The target was the ribonuclease VapC, an RNA-cleaving toxin of prokaryotic toxin–antitoxin systems. The site on it was largely helical, with exposed aromatic and aliphatic side chains among many acidic ones. The binder was an antibody Fv, with residues numbered sequentially along each chain. All structures and outcomes came from comparing computer predictions, and none was measured.

Target sequence: MILDTNYLIDLFSGKSRAHEKAEDLQRNQEIQRVPVPVLSELEYGAEWVLDEHERRRIRNLSRMYSITRLDEEMAIRAGQLLARADGSAGSETGPDMIDALVASVAETVDERVVTDNVTDFERLGVSVESF

Starting design: VH: DVQLQESGPSLVKPSQTLSLTCSVTGDTRSSRHWSWIRKFPGNRLEYMGYVSYDGSTYYNPSLKSRISITRDTSKNQYYLDLNSVTTEDTATYYCANTGFSYWGQGTLVTVSA VL: DIVLTQSPATLSVTPGNSVSLSCRASQSVKPWLHWYQQKSHESPRLLIKAASTRLSGIPSRFSGSGSGTDFTLSINSVETEDFGMYFCQQLRQLPFTFGGGTKLEIK

Here is the predicted structure of the unmutated complex.
Amino acid sequence: MILDTNYLIDLFSGKSRAHEKAEDLQRNQEIQRVPVPVLSELEYGAEWVLDEHERRRIRNLSRMYSITRLDEEMAIRAGQLLARADGSAGSETGPDMIDALVASVAETVDERVVTDNVTDFERLGVSVESF
Amino acid sequence: DVQLQESGPSLVKPSQTLSLTCSVTGDTRSSRHWSWIRKFPGNRLEYMGYVSYDGSTYYNPSLKSRISITRDTSKNQYYLDLNSVTTEDTATYYCANTGFSYWGQGTLVTVSA
Amino acid sequence: DIVLTQSPATLSVTPGNSVSLSCRASQSVKPWLHWYQQKSHESPRLLIKAASTRLSGIPSRFSGSGSGTDFTLSINSVETEDFGMYFCQQLRQLPFTFGGGTKLEIK
């Protein structure tokens, strides 16, 4: 399972739906991966939006989850996925490059993305685990 | 908890410099940026800029080079200077913490001849 | 700059009814959107951070939702203390722009 930014934000803020999903993933012994682009997005929030408690949880992500690096092939694939998604929806109302990078990781490892943004990830052509 | 309070003159003449102080008390260890925001008489809010704990700044391009935001870390005070004011700068001025969960009470500044 | 368009500009409601306030962004800002309440002669009060996270002390009748460019603040069973101005703010890109506001008033 590939963990997206909004799932982790909701989990760290104590939202019941995210917490229930986390329990399901653990009960099913799912491998839970955090792609490196998600770390970038979380750190942006830590700078401007998130409190110190949430910041500490972000710093501890690697103790809880497998951090998945981005390679050249994934970066190239993200550009292809985004370009195809933009062609159908326009540049102002669809997935962004971070979403596309997350999707390329999910595609490469053949895993589902845990997110509440089902539409954008389906446009990128990857399977979604909604919460 | 953090408490913020704006202070300064309530009346400024055109072409002068508007100078305000934000005084901060409480636990500031989690705050990195201190922002200034203003609200015009028509209820439009404008983000003006920030100063960070390390002294770095951001200024809204709409204010061009008229704005300066500075700090005195020993006093836990943050300062807004807005140069060459006109009547269009009449607004209520607020300071806020990094997460915008704490705001000062606001201070109305009228620019009038 | 990212433009936030709030609608409606004014919303008249009878206490006890539920309402939804809209904020639409000119480009994606998810999840970095805040909702504020501001009553007359008061400073803005942060209700919802990061699109959907209610701050401590905010009544559970307030909730935020939305994705991409379209965001909603919902108030279940409006109370008389809820009347006032509501603003959205994006924190995706400097300058951190605000919406024009929605006035919630008694019908």

## Variant 1: heavy-chain 99

The first change was heavy-chain Gly99 to Asn, in CDR-H3, where the glycine only grazed target Trp48. Predicted binding was stronger than for the starting design, and this variant became the running best.

Asn99 rested against target Val49, probably filling space that glycine had left empty. Elsewhere, light-chain Lys30 gained contact with target Glu41 and a salt bridge to Asp96, while heavy-chain Ser30 lost a backbone hydrogen bond to target Arg55.

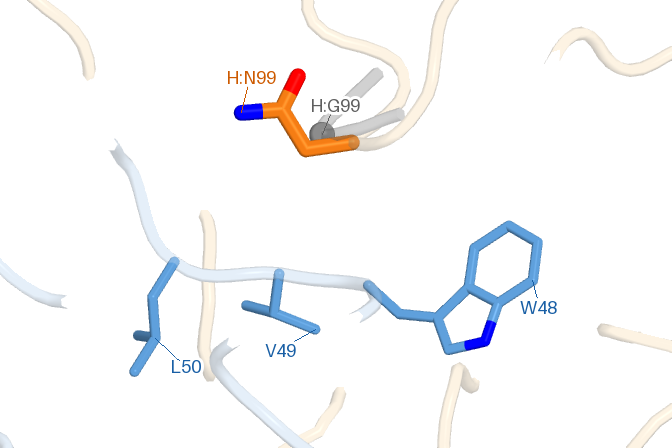
Heavy-chain Gly99 to Asn, with the old residue gray, the new one orange, and target Trp48, Val49 and Leu50 blue. Here and below, any dashes link polar atoms that lie close in one sampled model; only those that persist from model to model count as bonds in the text.

## Variant 2: light-chain 91

In CDR-L3, light-chain Leu91 lay against target Val49 and hydrogen-bonded through its backbone to Tyr44. On changing Leu91 to Phe, computed binding went down sharply.

The variant could not be placed reliably on the target, so its contacts were unknown. The rigid ring may have been too bulky for the space leucine occupied.

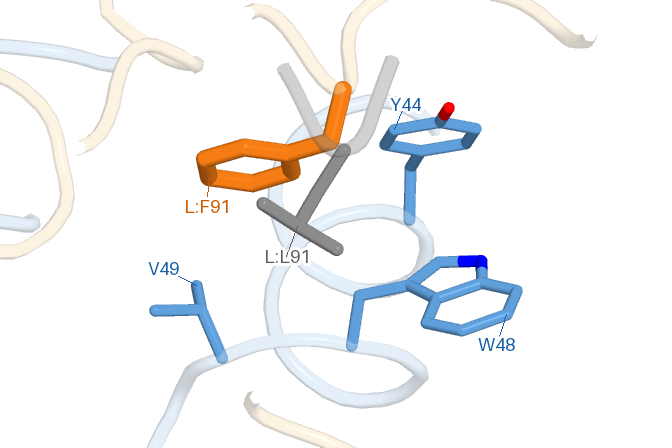
Light-chain Leu91 to Phe, with target Tyr44, Trp48 and Val49.

## Variant 3: heavy-chain 33

The change of heavy-chain His33 to Tyr replaced a CDR-H1 residue that hydrogen-bonded to target Glu47 and leaned on Trp48. The modelled interaction was about as strong as before, and His33 stayed.

Tyrosine kept both contacts and also packed against Glu47, although heavy-chain Phe100 lost contact with target Trp48. Either polar ring seemed able to do the job.

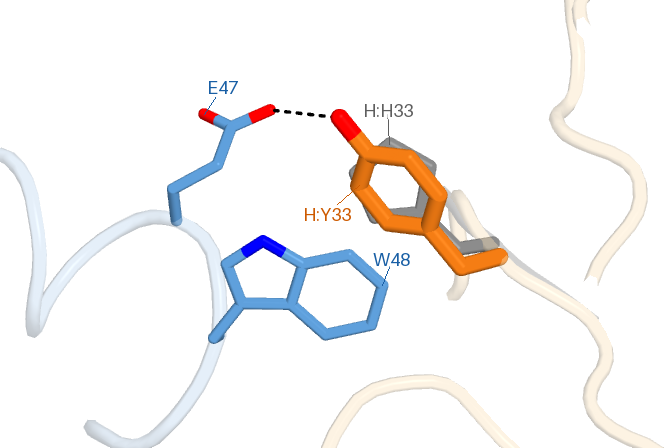
Heavy-chain His33 to Tyr, beside target Glu47 and Trp48.

## Variant 4: light-chain 91

Next came light-chain Leu91 to Asp, again replacing the neighbor of target Tyr44 and Val49. The modelled interface deteriorated severely, so leucine was retained.

No dependable binding arrangement emerged. Burying a carboxylate beside valine would be costly, and together with the phenylalanine result this suggested a need for both nonpolar character and a leucine-like shape.

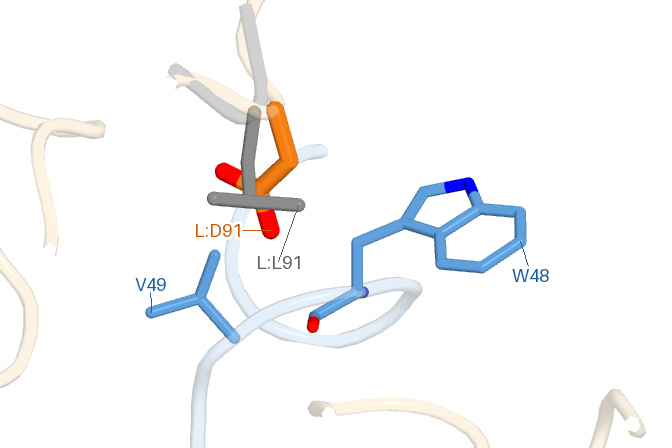
Light-chain Leu91 to Asp, overlaid on the earlier design's pose, with target Trp48 and Val49.

## Variant 5: light-chain 31

Light-chain Pro31, in CDR-L1, made only glancing contact with target Asn6 and Ile9. Changing Pro31 to Arg sent computed binding up, and the arginine joined heavy-chain Asn99 in the running best.

Arg31 formed a salt bridge with target Asp10, hydrogen-bonded to the side chain and backbone of Asn6, and lay along Ile9. These gains apparently outweighed its proximity to the positive target Lys15 and the loss of packing between light-chain Lys30 and target Glu41.

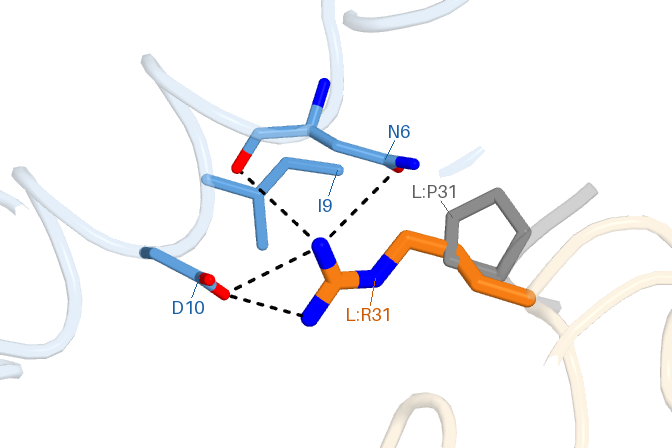
Light-chain Pro31 to Arg, with target Asn6, Ile9 and Asp10.

## Variant 6: heavy-chain 32 and light-chain 31

This variant combined heavy-chain Arg32 to Pro with light-chain Arg31 to Thr. Arg32, in CDR-H1, packed and formed a salt bridge with target Glu47, close to the like charge of target Arg55; Arg31 engaged target Asn6, Ile9 and Asp10. Predicted binding was far weaker, and neither change was kept.

Pro32 had no consistent contact with the target, and Thr31 merely brushed Asn6 and Ile9. Losing the salt bridges was a likely cause, but the cost could not be divided between the changes.

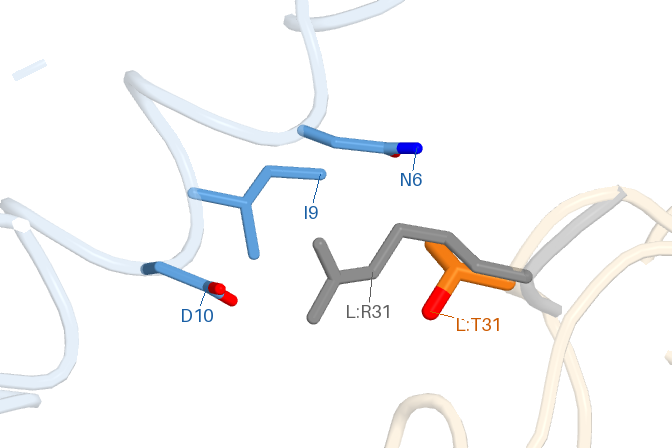
Light-chain Arg31 to Thr, near target Asn6, Ile9 and Asp10.

## Variant 7: light-chain 31

Light-chain Arg31 to Tyr altered the partner of target Asn6, Ile9 and Asp10 on its own. The modelled interaction got weaker, leaving Arg31 in place.

Tyrosine rested on Asn6 without the hydrogen bonds or salt bridge, while light-chain Lys30 regained its packing against target Glu41. Nonpolar contact was apparently a poor substitute for arginine's charge and hydrogen-bond donors.

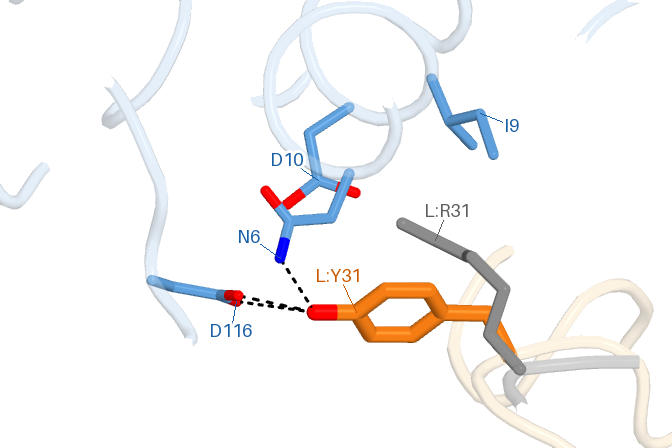
Light-chain Arg31 to Tyr, with target Asn6, Ile9, Asp10 and Asp116.

## Variant 8: light-chain 32

The broad ring of light-chain Trp32, in CDR-L1, touched target Ile9, Tyr44, Gly45 and Val49. With the change of Trp32 to Ser, computed binding went down steeply, and the running best stood.

The prediction gave no trustworthy placement for this variant. Small, polar serine presumably could not cover the hydrophobic surface that tryptophan had spanned.

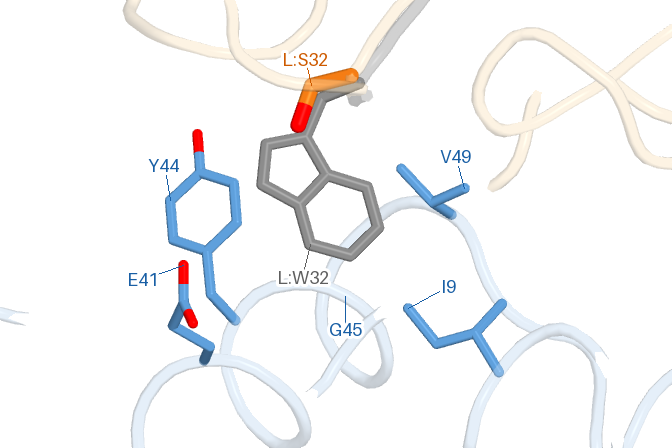
Light-chain Trp32 to Ser, overlaid on the earlier design's pose, with target Ile9, Glu41, Tyr44, Gly45 and Val49.

## Variant 9: heavy-chain 50

In CDR-H2, heavy-chain Tyr50 to Ile replaced a ring that sat against target Trp48. Predicted binding was essentially unchanged, and Tyr50 was carried forward.

Isoleucine also touched Trp48, suggesting that this contact did not require an aromatic partner.

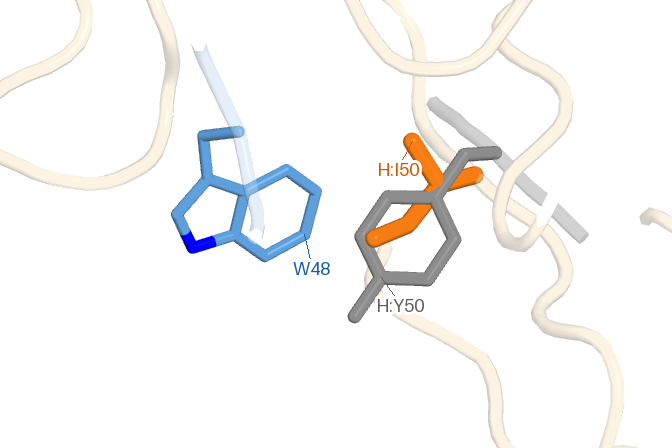
Heavy-chain Tyr50 to Ile, beside target Trp48.

## Variant 10: light-chain 31 and 52

Light-chain Arg31 to Pro was paired with light-chain Ser52 to Glu. The arginine held target Asn6, Ile9 and Asp10, while the serine, in CDR-L2, hydrogen-bonded to target Lys15 through both backbone and side chain. The modelled interface deteriorated greatly, and the pair was discarded.

Proline again scarcely reached Asn6 and Ile9. Glu52 kept the backbone bond to Lys15 but brought negative charge near target Asp10 and Asp116. Lost attraction and added repulsion probably acted together.

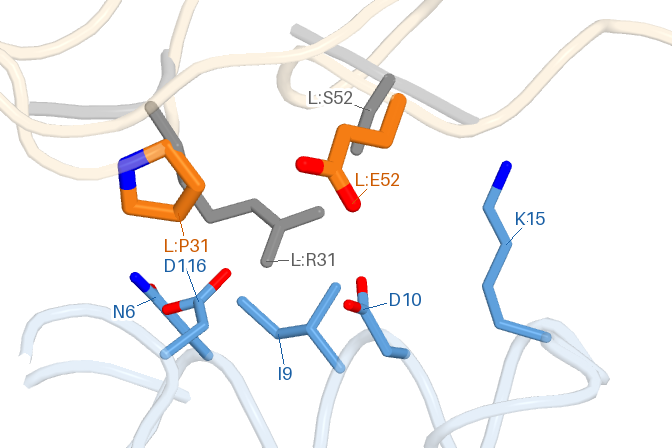
Light-chain Arg31 to Pro and Ser52 to Glu, with target Asn6, Ile9, Asp10, Lys15 and Asp116.

## Variant 11: heavy-chain 30 and light-chain 52

Heavy-chain Ser30 to His was paired with light-chain Ser52 to Arg. In the running best, Ser30 of CDR-H1 touched target Glu52 and made a backbone hydrogen bond to Arg55; Ser52 bonded to target Lys15. The modelled interface improved, and both changes entered the running best.

His30 packed against and hydrogen-bonded to target Glu52. Light-chain Arg52 kept the backbone bond to Lys15 and added salt bridges to target Asp10 and Asp116. Nearby, light-chain Thr53 gained a hydrogen bond to target Ser13, though light-chain Arg31 lost its bond to the target Asn6 side chain. Better pairing with acidic residues was a plausible explanation, but neither change was tested alone.

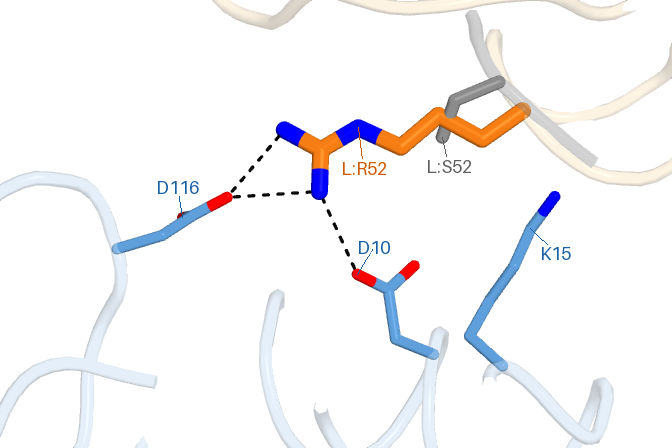
Light-chain Ser52 to Arg, with target Asp10, Lys15 and Asp116.

## Variant 12: light-chain 96

Light-chain Phe96 to Tyr added a hydroxyl to a CDR-L3 ring that pressed against target Trp48. The modelled interaction became much weaker, so Phe96 remained.

With no reliable structure for the complex, contacts could not explain the result. One possibility was that the hydroxyl had neither room nor a hydrogen-bond partner.

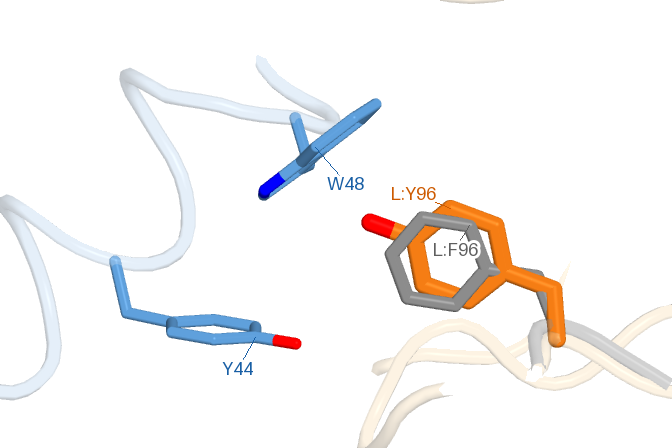
Light-chain Phe96 to Tyr, overlaid on the earlier design's pose, with target Tyr44 and Trp48.

## Variant 13: heavy-chain 35 and 50

Heavy-chain Ser35 to Tyr, in CDR-H1, accompanied heavy-chain Tyr50 to Arg. Ser35 hardly reached target Trp48, whereas Tyr50 lay against it. Computed binding stayed about level, and neither change was adopted.

Both new side chains contacted Trp48, while heavy-chain Arg32 lost its packing against target Glu47. Gains and losses may have cancelled, or extra contact on this side of Trp48 may have mattered little.

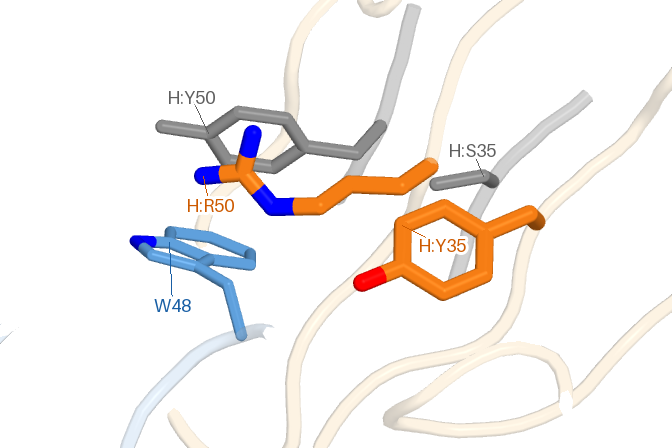
Heavy-chain Ser35 to Tyr and Tyr50 to Arg, with target Trp48.

## Variant 14: light-chain 31 and 52

Light-chain Arg31 to Ile came with light-chain Arg52 to Ser. Both arginines formed salt bridges to target Asp10; Arg31 also contacted target Asn6 and Ile9, and Arg52 target Lys15 and Asp116. Predicted binding was much weaker, and the arginines were kept.

Ile31 retained only the contact with Ile9, while Ser52 hydrogen-bonded to Lys15. Light-chain Thr53 also lost its hold on target Ser13. The likeliest reason was that the changes jointly removed the positive partners of Asp10 and Asp116.

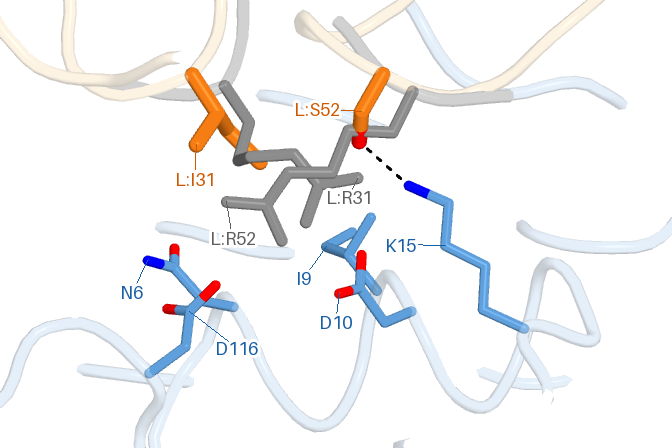
Light-chain Arg31 to Ile and Arg52 to Ser, with target Asn6, Ile9, Asp10, Lys15 and Asp116.

## What the predictions favored

The overall best was variant 11, carrying heavy-chain His30 and Asn99 and light-chain Arg31 and Arg52. Its interface was modelled with confidence, and its predicted binding was far stronger than that of the starting design.

Final design: VH: DVQLQESGPSLVKPSQTLSLTCSVTGDTRHSRHWSWIRKFPGNRLEYMGYVSYDGSTYYNPSLKSRISITRDTSKNQYYLDLNSVTTEDTATYYCANTNFSYWGQGTLVTVSA VL: DIVLTQSPATLSVTPGNSVSLSCRASQSVKRWLHWYQQKSHESPRLLIKAARTRLSGIPSRFSGSGSGTDFTLSINSVETEDFGMYFCQQLRQLPFTFGGGTKLEIK

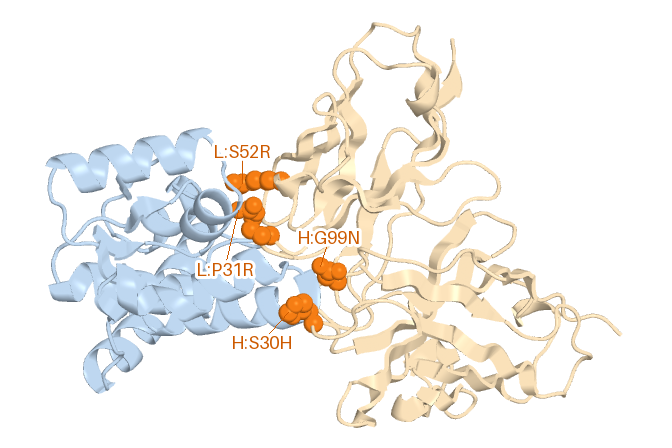
The final complex, with the target pale blue, the binder pale orange, and side chains that differ from the start as orange spheres.

The predictions favored closely fitted nonpolar side chains over target Ile9, Tyr44, Trp48 and Val49: a broad ring at light-chain 32, leucine at light-chain 91 and phenylalanine at light-chain 96. Beside Val49, asparagine was preferred to glycine at heavy-chain 99. Other heavy-chain contacts were more permissive, with His or Tyr at 33 and Tyr or Ile at 50 serving about equally against target Trp48.

Around this core, the predictions favored partners for the target's acids. Light-chain Arg31, facing target Asp10, had the most direct support. Light-chain Arg52, facing target Asp10 and Asp116, and heavy-chain His30 and Arg32, facing target Glu52 and Glu47 respectively, were supported only by combined changes. The predictions argued against shrinking light-chain Trp32 to serine, putting a ring or negative charge at light-chain 91, adding a hydroxyl to light-chain Phe96, and meeting the target's Asp10 and Asp116 with only neutral or acidic side chains.